User: The target is a HIT family protein from Campylobacterales.

Target sequence: MIFEDEFIKIELENSEIPWVKIFTKKEYKELSDCDESTRKRLFEAAFIVEKTMLEFYNPDKINWASFANYVPKVHIHIQARFKDDSFFPESMWGVRQRDGAKRELEIDKYIKFLKEKLY

Starting nanobody, numbered sequentially: EVQLVESGGGLVQPGGSLTLSCAASGSTYILDIMAWYRQAPGKKRELVAGIRLDGRTQYMDSVKGRFTISRDNAKNSVYLQMNSLRAEDTAVYYCAAQLILDEVGYLYWGQGTLVTVSS

Predicted complex (target, then binder):
């Protein structure tokens, strides 16, 4: 876990690309079930993650995904995608296309940058 | 632990045919994606063909119309029918499998089987 407040938790996914997961603190089955304060904070944090990833990594695309099929607790994946990553243009859960470019993510520096924007 | 064992490689004349097989063991789950990669000496490993659990396929351009990937979900097995073989198809062919569990991707590789296309 890299960040937590009253409404959300943010976790880092160990991956070749920058990838975080944003969970609601309270358990909800669907995004539309979230109370107003939780929903507002969840999407605010997701946009902050997207903007910081764009600024820090200059990726080719940002991907958002919300599934929760195995454990039905609302969370949002935010991923920085590159044309030379292992899966592009497939999702990170699709057919692997190549041995992706090795990239020094500077994860600790990014997390510090992200936290400054999250409050 | 998932184990992938390839078979069916060998020496074949140009224009000939060969069927590669790969069996997965050690998984309680049906693998979400099974695929064949190849690596020729001095080249990067590249995706040859992939097949999803629902049967959707993809192929590298140079093998379309000549190679056919198929899978048997009951046996957790994948096959590559290679027709109209050319010298440039000479490579070590690797079976690969991807398992998506709780939104985590796992990637497994076989040890490879050599295909040589030579007069």
């Amino acid at each position: 876990m890299i960040f937590e407040d009253e409404f959300i938790k943010i976790e880092l996914e160990n991956s070749e690309i920058p990838w975080v997961k944003i969970f609601t603190k309270k358990e909800y089955k669907e995004l539309s079930d979230c109370d107003e304060s939780t929903r507002k904070r969840l999407f605010e944090a997701a946009f902050i993650v997207e903007k910081t990833m764009l600024e820090f990594y200059n990726p080719d695309k940002i991907n958002w995904a919300s599934f929760a099929n195995y454990v039905p607790k609302v969370h949002i994946h935010i991923q920085a995608r590159f044309k030379d990553d292992s899966f592009f243009p497939e999702s990170m859960w699709g057919v692997r296309q190549r041995d992706g470019a090795k990239r020094e993510l500077e994860i600790d520096k990014y997390i510090k940058f992200l936290k400054e924007k999250l409050y | 632990e998932v184990q992938l064992v390839e078979s069916g490689g060998g020496l074949v004349q140009p224009g000939g045919s060969l069927t590669l097989s790969c069996a997965a063991s050690g998984s309680t789950y049906i693998l979400d994606i099974m695929a064949w990669y190849r690596q020729a000496p001095g080249k990067k490993r590249e995706l040859v063909a992939g097949i999803r659990l629902d049967g959707r396929t993809q192929y590298m351009d140079s093998v379309k119309g000549r190679f056919t990937i198929s899978r048997d979900n009951a046996k957790n097995s994948v096959y590559l029918q290679m027709n109209s073989l050319r010298a440039e198809d000479t490579a070590v062919y690797y079976c690969a499998a991807q398992l998506i569990l709780d939104e985590v991707g796992y990637l497994y590789w076989g040890q490879g089987t050599l295909v040589t296309v030579s007069s």

Expert: All structures and binding effects described here are predicted rather than measured.

User: How does a mutant with L101Y and E103D, both in CDR3, compare with the start?

Expert: It comes out far behind in the prediction. In the starting binder, Leu101 only grazes target Tyr70, but Glu103 rests against target Phe67 and His77 and hydrogen-bonds to His75, His77 and the Ala68 backbone. The mutant has no reliable pose. The shorter aspartate may fail to reach those partners, though the bulkier tyrosine could also be responsible.

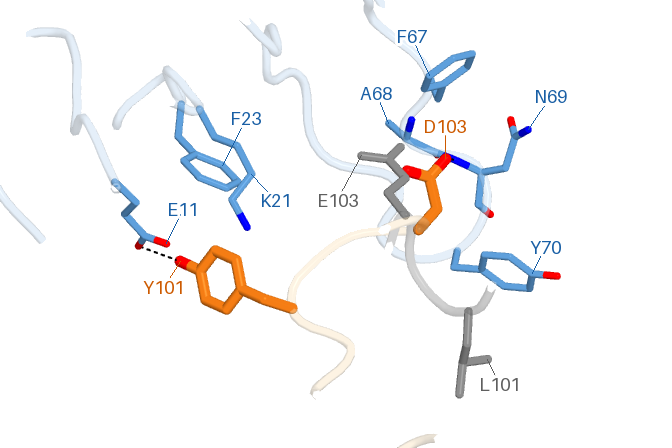
E103D and L101Y are shown near target Phe67, Ala68, Asn69 and Tyr70, with old side chains gray, new ones orange and target residues blue. Here and below, any dashes link polar atoms that lie close in one sampled model; some don't hold up in repeat predictions, and the text doesn't count them.

User: What about Q58N in CDR2?

Expert: This swap is expected to reduce affinity sharply, so the start remains the current lead. Binder Gln58 lies against target Val95 and hydrogen-bonds to Gln97, whereas the mutant cannot be placed with confidence. Asparagine keeps the amide but is a methylene shorter, which suggests that reach matters here.

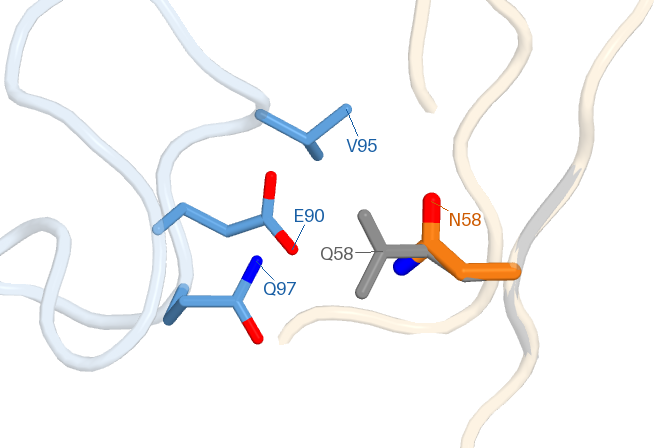
Q58N is laid onto the earlier design's pose beside target Glu90, Val95 and Gln97.

User: What does R52H, also in CDR2, do?

Expert: It makes a much poorer predicted binder. The binder's Arg52 forms a salt bridge with target Glu90 and leans on Val95. With histidine, no dependable pose emerges. Being shorter and mostly uncharged at neutral pH, it is probably a poor partner for that carboxylate.

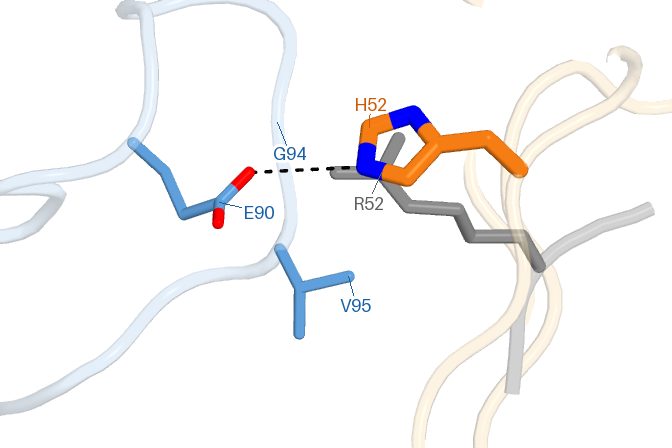
R52H is shown with target Glu90, Gly94 and Val95.

User: And R52K together with E103D?

Expert: The pair is far inferior by the score. Both swaps preserve charge, yet the binder loses its well-defined position, in which Arg52 meets target Glu90 and binder Glu103 meets target His75 and His77. Shape seems to matter at one or both sites, but this mutant cannot separate them.

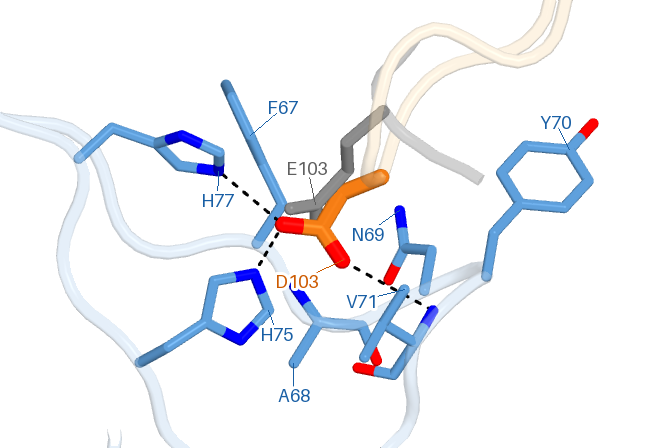
E103D is shown among target residues including Phe67, Ala68, His75 and His77.

User: How does R52K fare alone?

Expert: It is much less likely to bind, by the model, so this swap is damaging even without E103D. No trustworthy pose shows whether lysine still reaches target Glu90 or Val95. Arginine's flat guanidinium can offer a carboxylate paired hydrogen bonds, a geometry that lysine's amine presumably cannot reproduce.

User: Does that answer also cover R52L?

Expert: Leucine is a separate mutant, and it falls far behind the start in the prediction. It could in principle replace the binder arginine's nonpolar contact with target Val95, but it cannot pair with Glu90, and its pose is uncertain. Hydrophobic bulk alone appears insufficient.

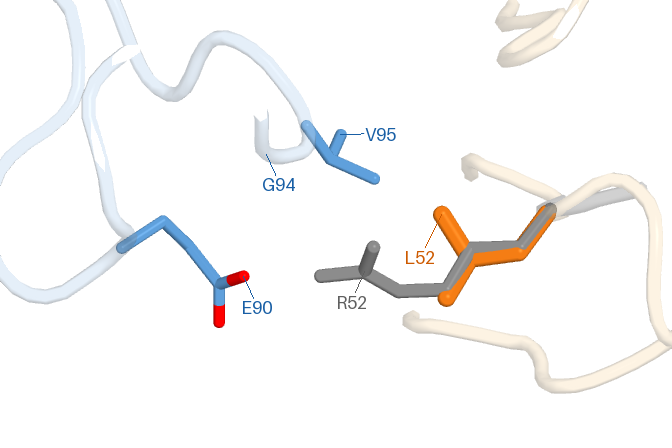
R52L is overlaid on the earlier design's pose near target Glu90, Gly94 and Val95.

User: Where does the single R52K mutant leave the current lead, then?

Expert: As a far poorer predicted binder, it leaves the start in place. Neither lysine's charge nor leucine's hydrocarbon appears to replace what arginine offers the target.

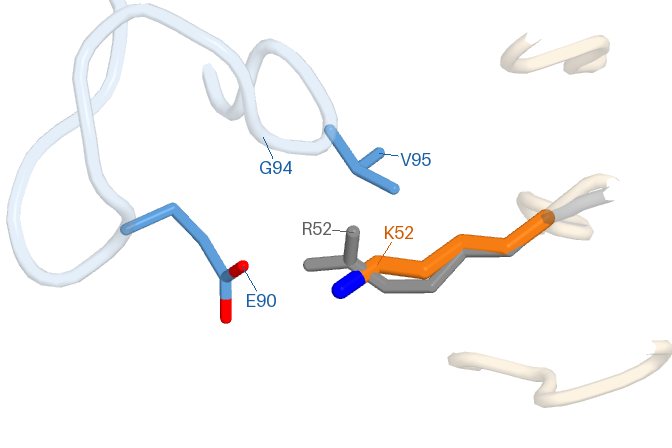
R52K is laid onto the earlier design's pose with target Glu90, Gly94 and Val95.

User: What happens with T28K in CDR1?

Expert: This mutant comes out ahead in the prediction and becomes the current lead. Neither the old threonine nor the new lysine touches the target consistently. The swap adds a positive charge, but the contacts do not explain the gain.

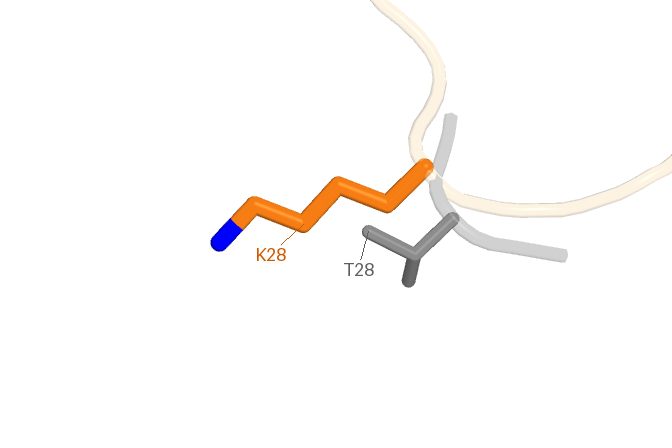
T28K is shown with no target residue close enough to be drawn.

User: With Lys28 carried forward, what about I33P in CDR1 plus V104I in CDR3?

Expert: Together they are expected to reduce affinity greatly, and neither is kept. Binder Ile33 sits against target Gly94 and Val95, while binder Val104 just brushes target Glu13. The mutant has no convincing placement. Proline removes a backbone NH and restricts the chain, so it may disturb that snug fit, but its effect is not separated from that of V104I.

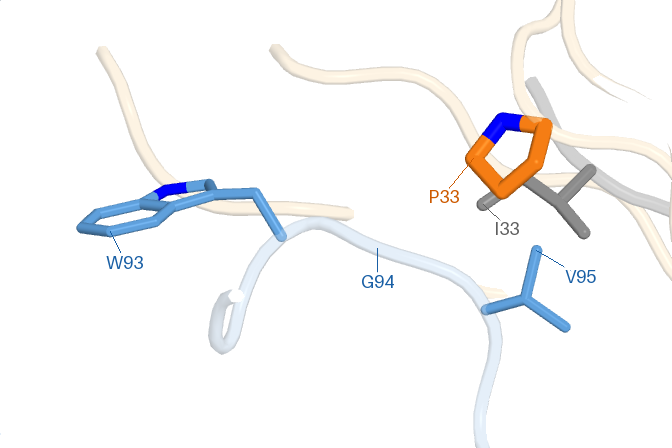
I33P is shown beside target Trp93, Gly94 and Val95.

User: How does L107V in CDR3 do?

Expert: It is a better predicted binder and takes over as the current lead. Leucine and valine both rest against target Arg96. The smaller, beta-branched valine may suit the local backbone or the available space, though the unchanged contact gives no clear reason.

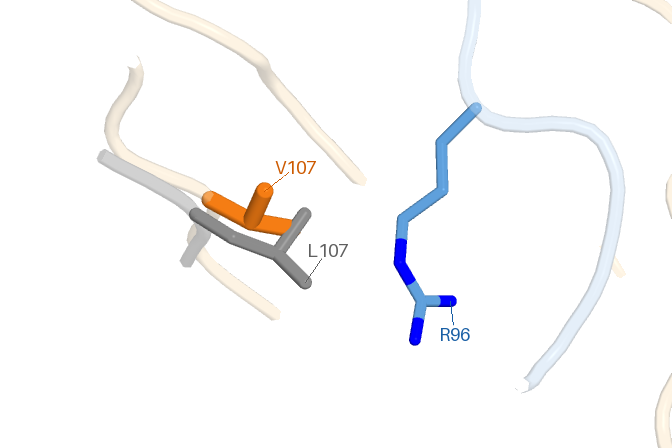
L107V is shown next to target Arg96.

User: What about adding L53I in CDR2 and G105L in CDR3?

Expert: The mutant is about level by the score, so the current lead keeps just T28K and L107V. Binder position 53 makes no lasting target contact with either side chain. Leu105 reaches target Phe87, which glycine does not, and binder Tyr37 settles against target Arg96. Meanwhile, binder Arg52 loses its packing against target Val95, as does binder Gln98 against Val95 and Arg96. The gains and losses may offset each other.

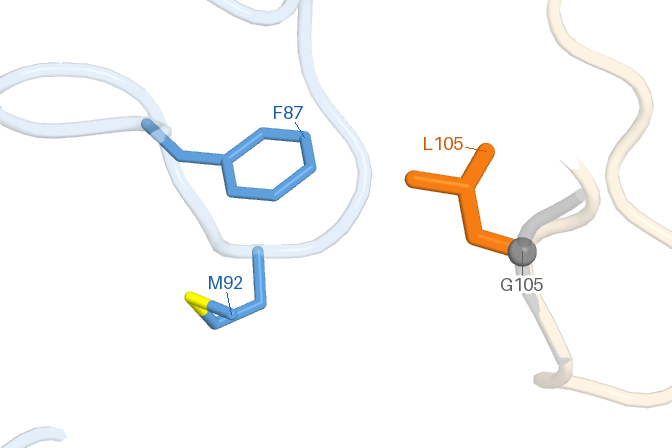
G105L is shown with target Phe87 and Met92.

User: What is the effect of D102V in CDR3?

Expert: By the model, this mutant is far less likely to bind. Binder Asp102 lies against target Tyr70, and with valine the complex is no longer confidently predicted. A contact with an aromatic ring does not necessarily call for a hydrophobic partner: aspartate's polarity or backbone preferences may help shape this loop.

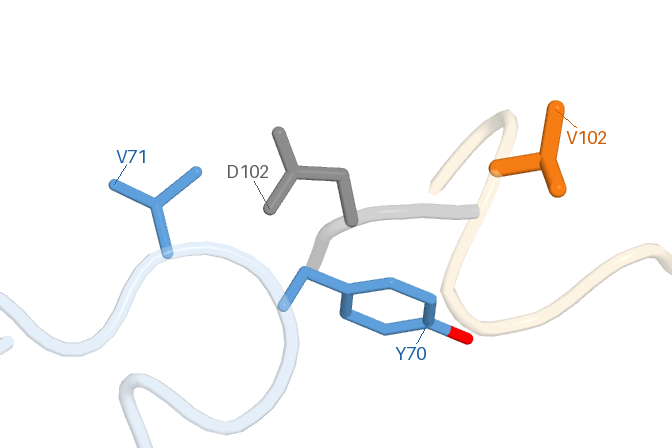
D102V is overlaid on the earlier design's pose near target Tyr70 and Val71.

User: How does R52K fare now that the binder has Lys28 and Val107?

Expert: It is again far inferior by the score. Arginine's bridge to target Glu90 and contact with Val95 give way to an unresolved pose. The gains elsewhere evidently do not make lysine an adequate substitute.

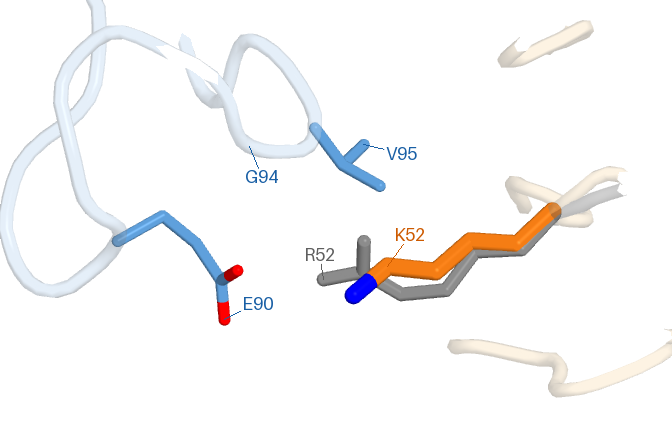
R52K is placed on the earlier design's pose beside target Glu90, Gly94 and Val95.

User: And I33H in CDR1 with I100L in CDR3?

Expert: That combination is a much poorer predicted binder. In the current lead, Ile33 covers target Gly94 and Val95, and binder Ile100 meets the neighbouring target Trp93. The mutant cannot be positioned reliably. Histidine brings a polar ring and leucine moves a branch point, so either could spoil the fit to this nonpolar stretch.

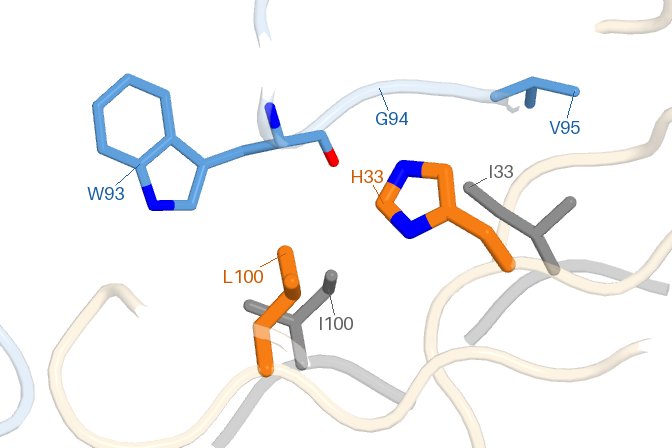
I33H and I100L are shown with target Trp93, Gly94 and Val95.

User: What do R52Y and D102L do together?

Expert: They come out far behind in the prediction and are dropped. Binder Tyr52 still touches target Val95, but a hydrogen bond replaces the salt bridge to Glu90. Binder Leu102 only skims target Tyr70 and Val71, where aspartate sits firmly against Tyr70. Elsewhere in the binder, Tyr37 gains packing with target Arg96 and Gln58 a hydrogen bond to target Glu90, while Glu103 slips off target Phe67. The lost charge pair and the looser CDR3 are both plausible causes.

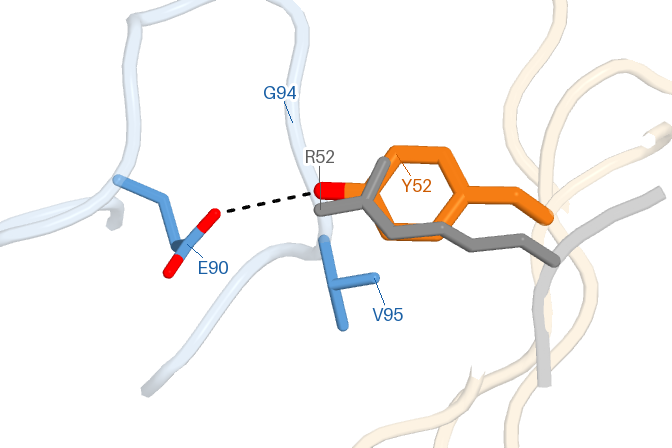
R52Y is shown near target Glu90, Gly94 and Val95.

User: What about G105L with V107E, both in CDR3?

Expert: This pair is expected to enhance affinity, and the mutant becomes the current lead. Binder Leu105 adds a contact with target Phe87, and Glu107 turns valine's simple packing against target Arg96 into a salt bridge. In the binder's framework, Tyr37 now lies against that arginine, and the like-charged Arg45 is no longer close to it. Binder Arg52 and Gln98 give up their packing with target Val95. Since G105L makes little difference alongside L53I, better charge matching around target Arg96 is a reasonable inference, but neither swap is tested alone.

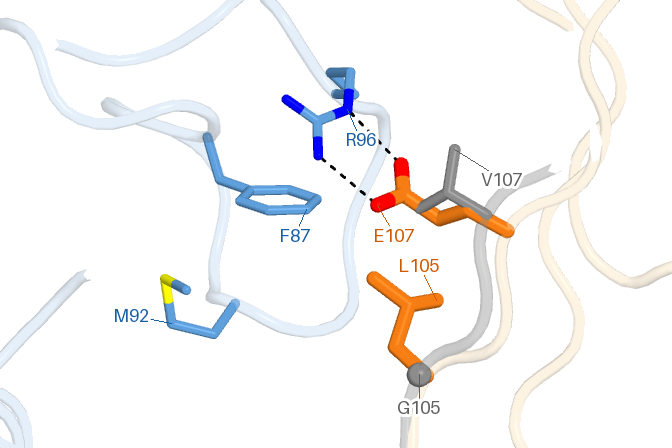
V107E and G105L are shown with target Phe87, Met92 and Arg96.

User: How does L101F in CDR3 compare?

Expert: It comes out roughly even in the prediction, so Leu101 stays. Phenylalanine makes fuller contact with target Tyr70 than leucine's glancing touch, and binder Arg45 gains packing against target Asp99. The extra contact brings no clear predicted benefit.

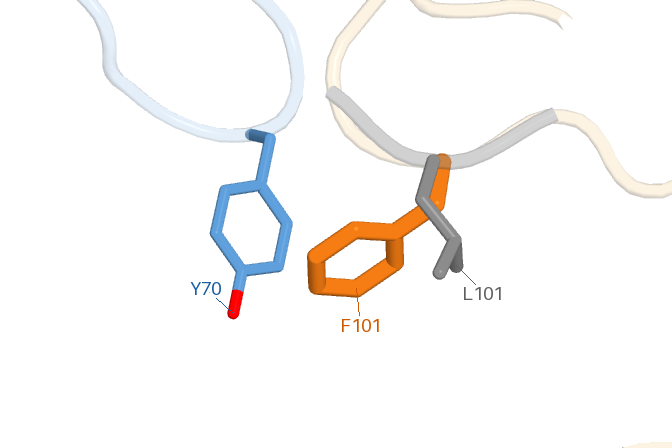
L101F is shown beside target Tyr70.

User: Which design is best overall?

Expert: The one carrying T28K, G105L and L107E relative to the start. It is a far better predicted binder than the starting nanobody, with a confidently modelled interface.

Its sequence is: EVQLVESGGGLVQPGGSLTLSCAASGSKYILDIMAWYRQAPGKKRELVAGIRLDGRTQYMDSVKGRFTISRDNAKNSVYLQMNSLRAEDTAVYYCAAQLILDEVLYEYWGQGTLVTVSS

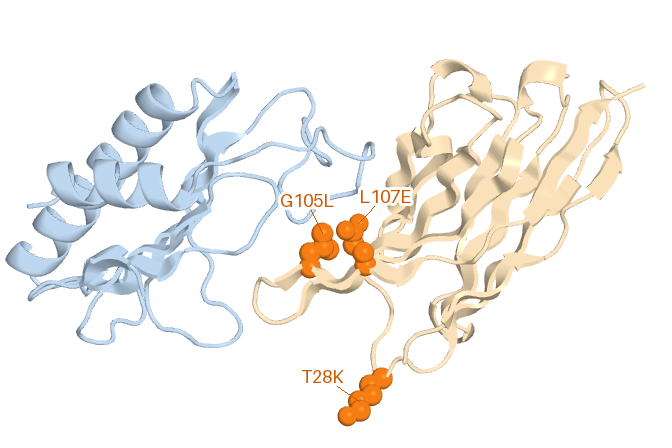
The whole final complex is shown with the target pale blue, the binder pale orange and the side chains that differ from the start as orange spheres.

User: What does this target want from a binder?

Expert: The predictions favor matching the charges along the target loop from Glu90 to Asp99. Binder Arg52 pairs with target Glu90, binder Glu107 with target Arg96, and binder Arg45 with target Asp99. The nonpolar Trp93 to Val95 stretch of that loop is met by the binder's Ile33, Ile100 and Leu47. Binder Gln58 reaches target Gln97, while binder Tyr37 and Gln98 hydrogen-bond to the loop's backbone. Binder positions 37, 45, 47 and 98 are never varied, so their preferences are unknown.

In CDR3, the favored design keeps Asp102 against target Tyr70 and the long, acidic Glu103 at target His75 and His77, and adds a hydrophobic Leu105 by target Phe87. Binder position 101 accepts leucine or phenylalanine, and Lys28 is favored without an evident contact.

The predictions argue against replacing binder Arg52, even with lysine, shortening Gln58, or putting valine at 102. Aspartate at 103, proline or histidine at 33, and leucine at 100 or 102 also warrant caution, though each appears only in double mutants. At the polar contacts, reach and geometry seem to matter as well as charge.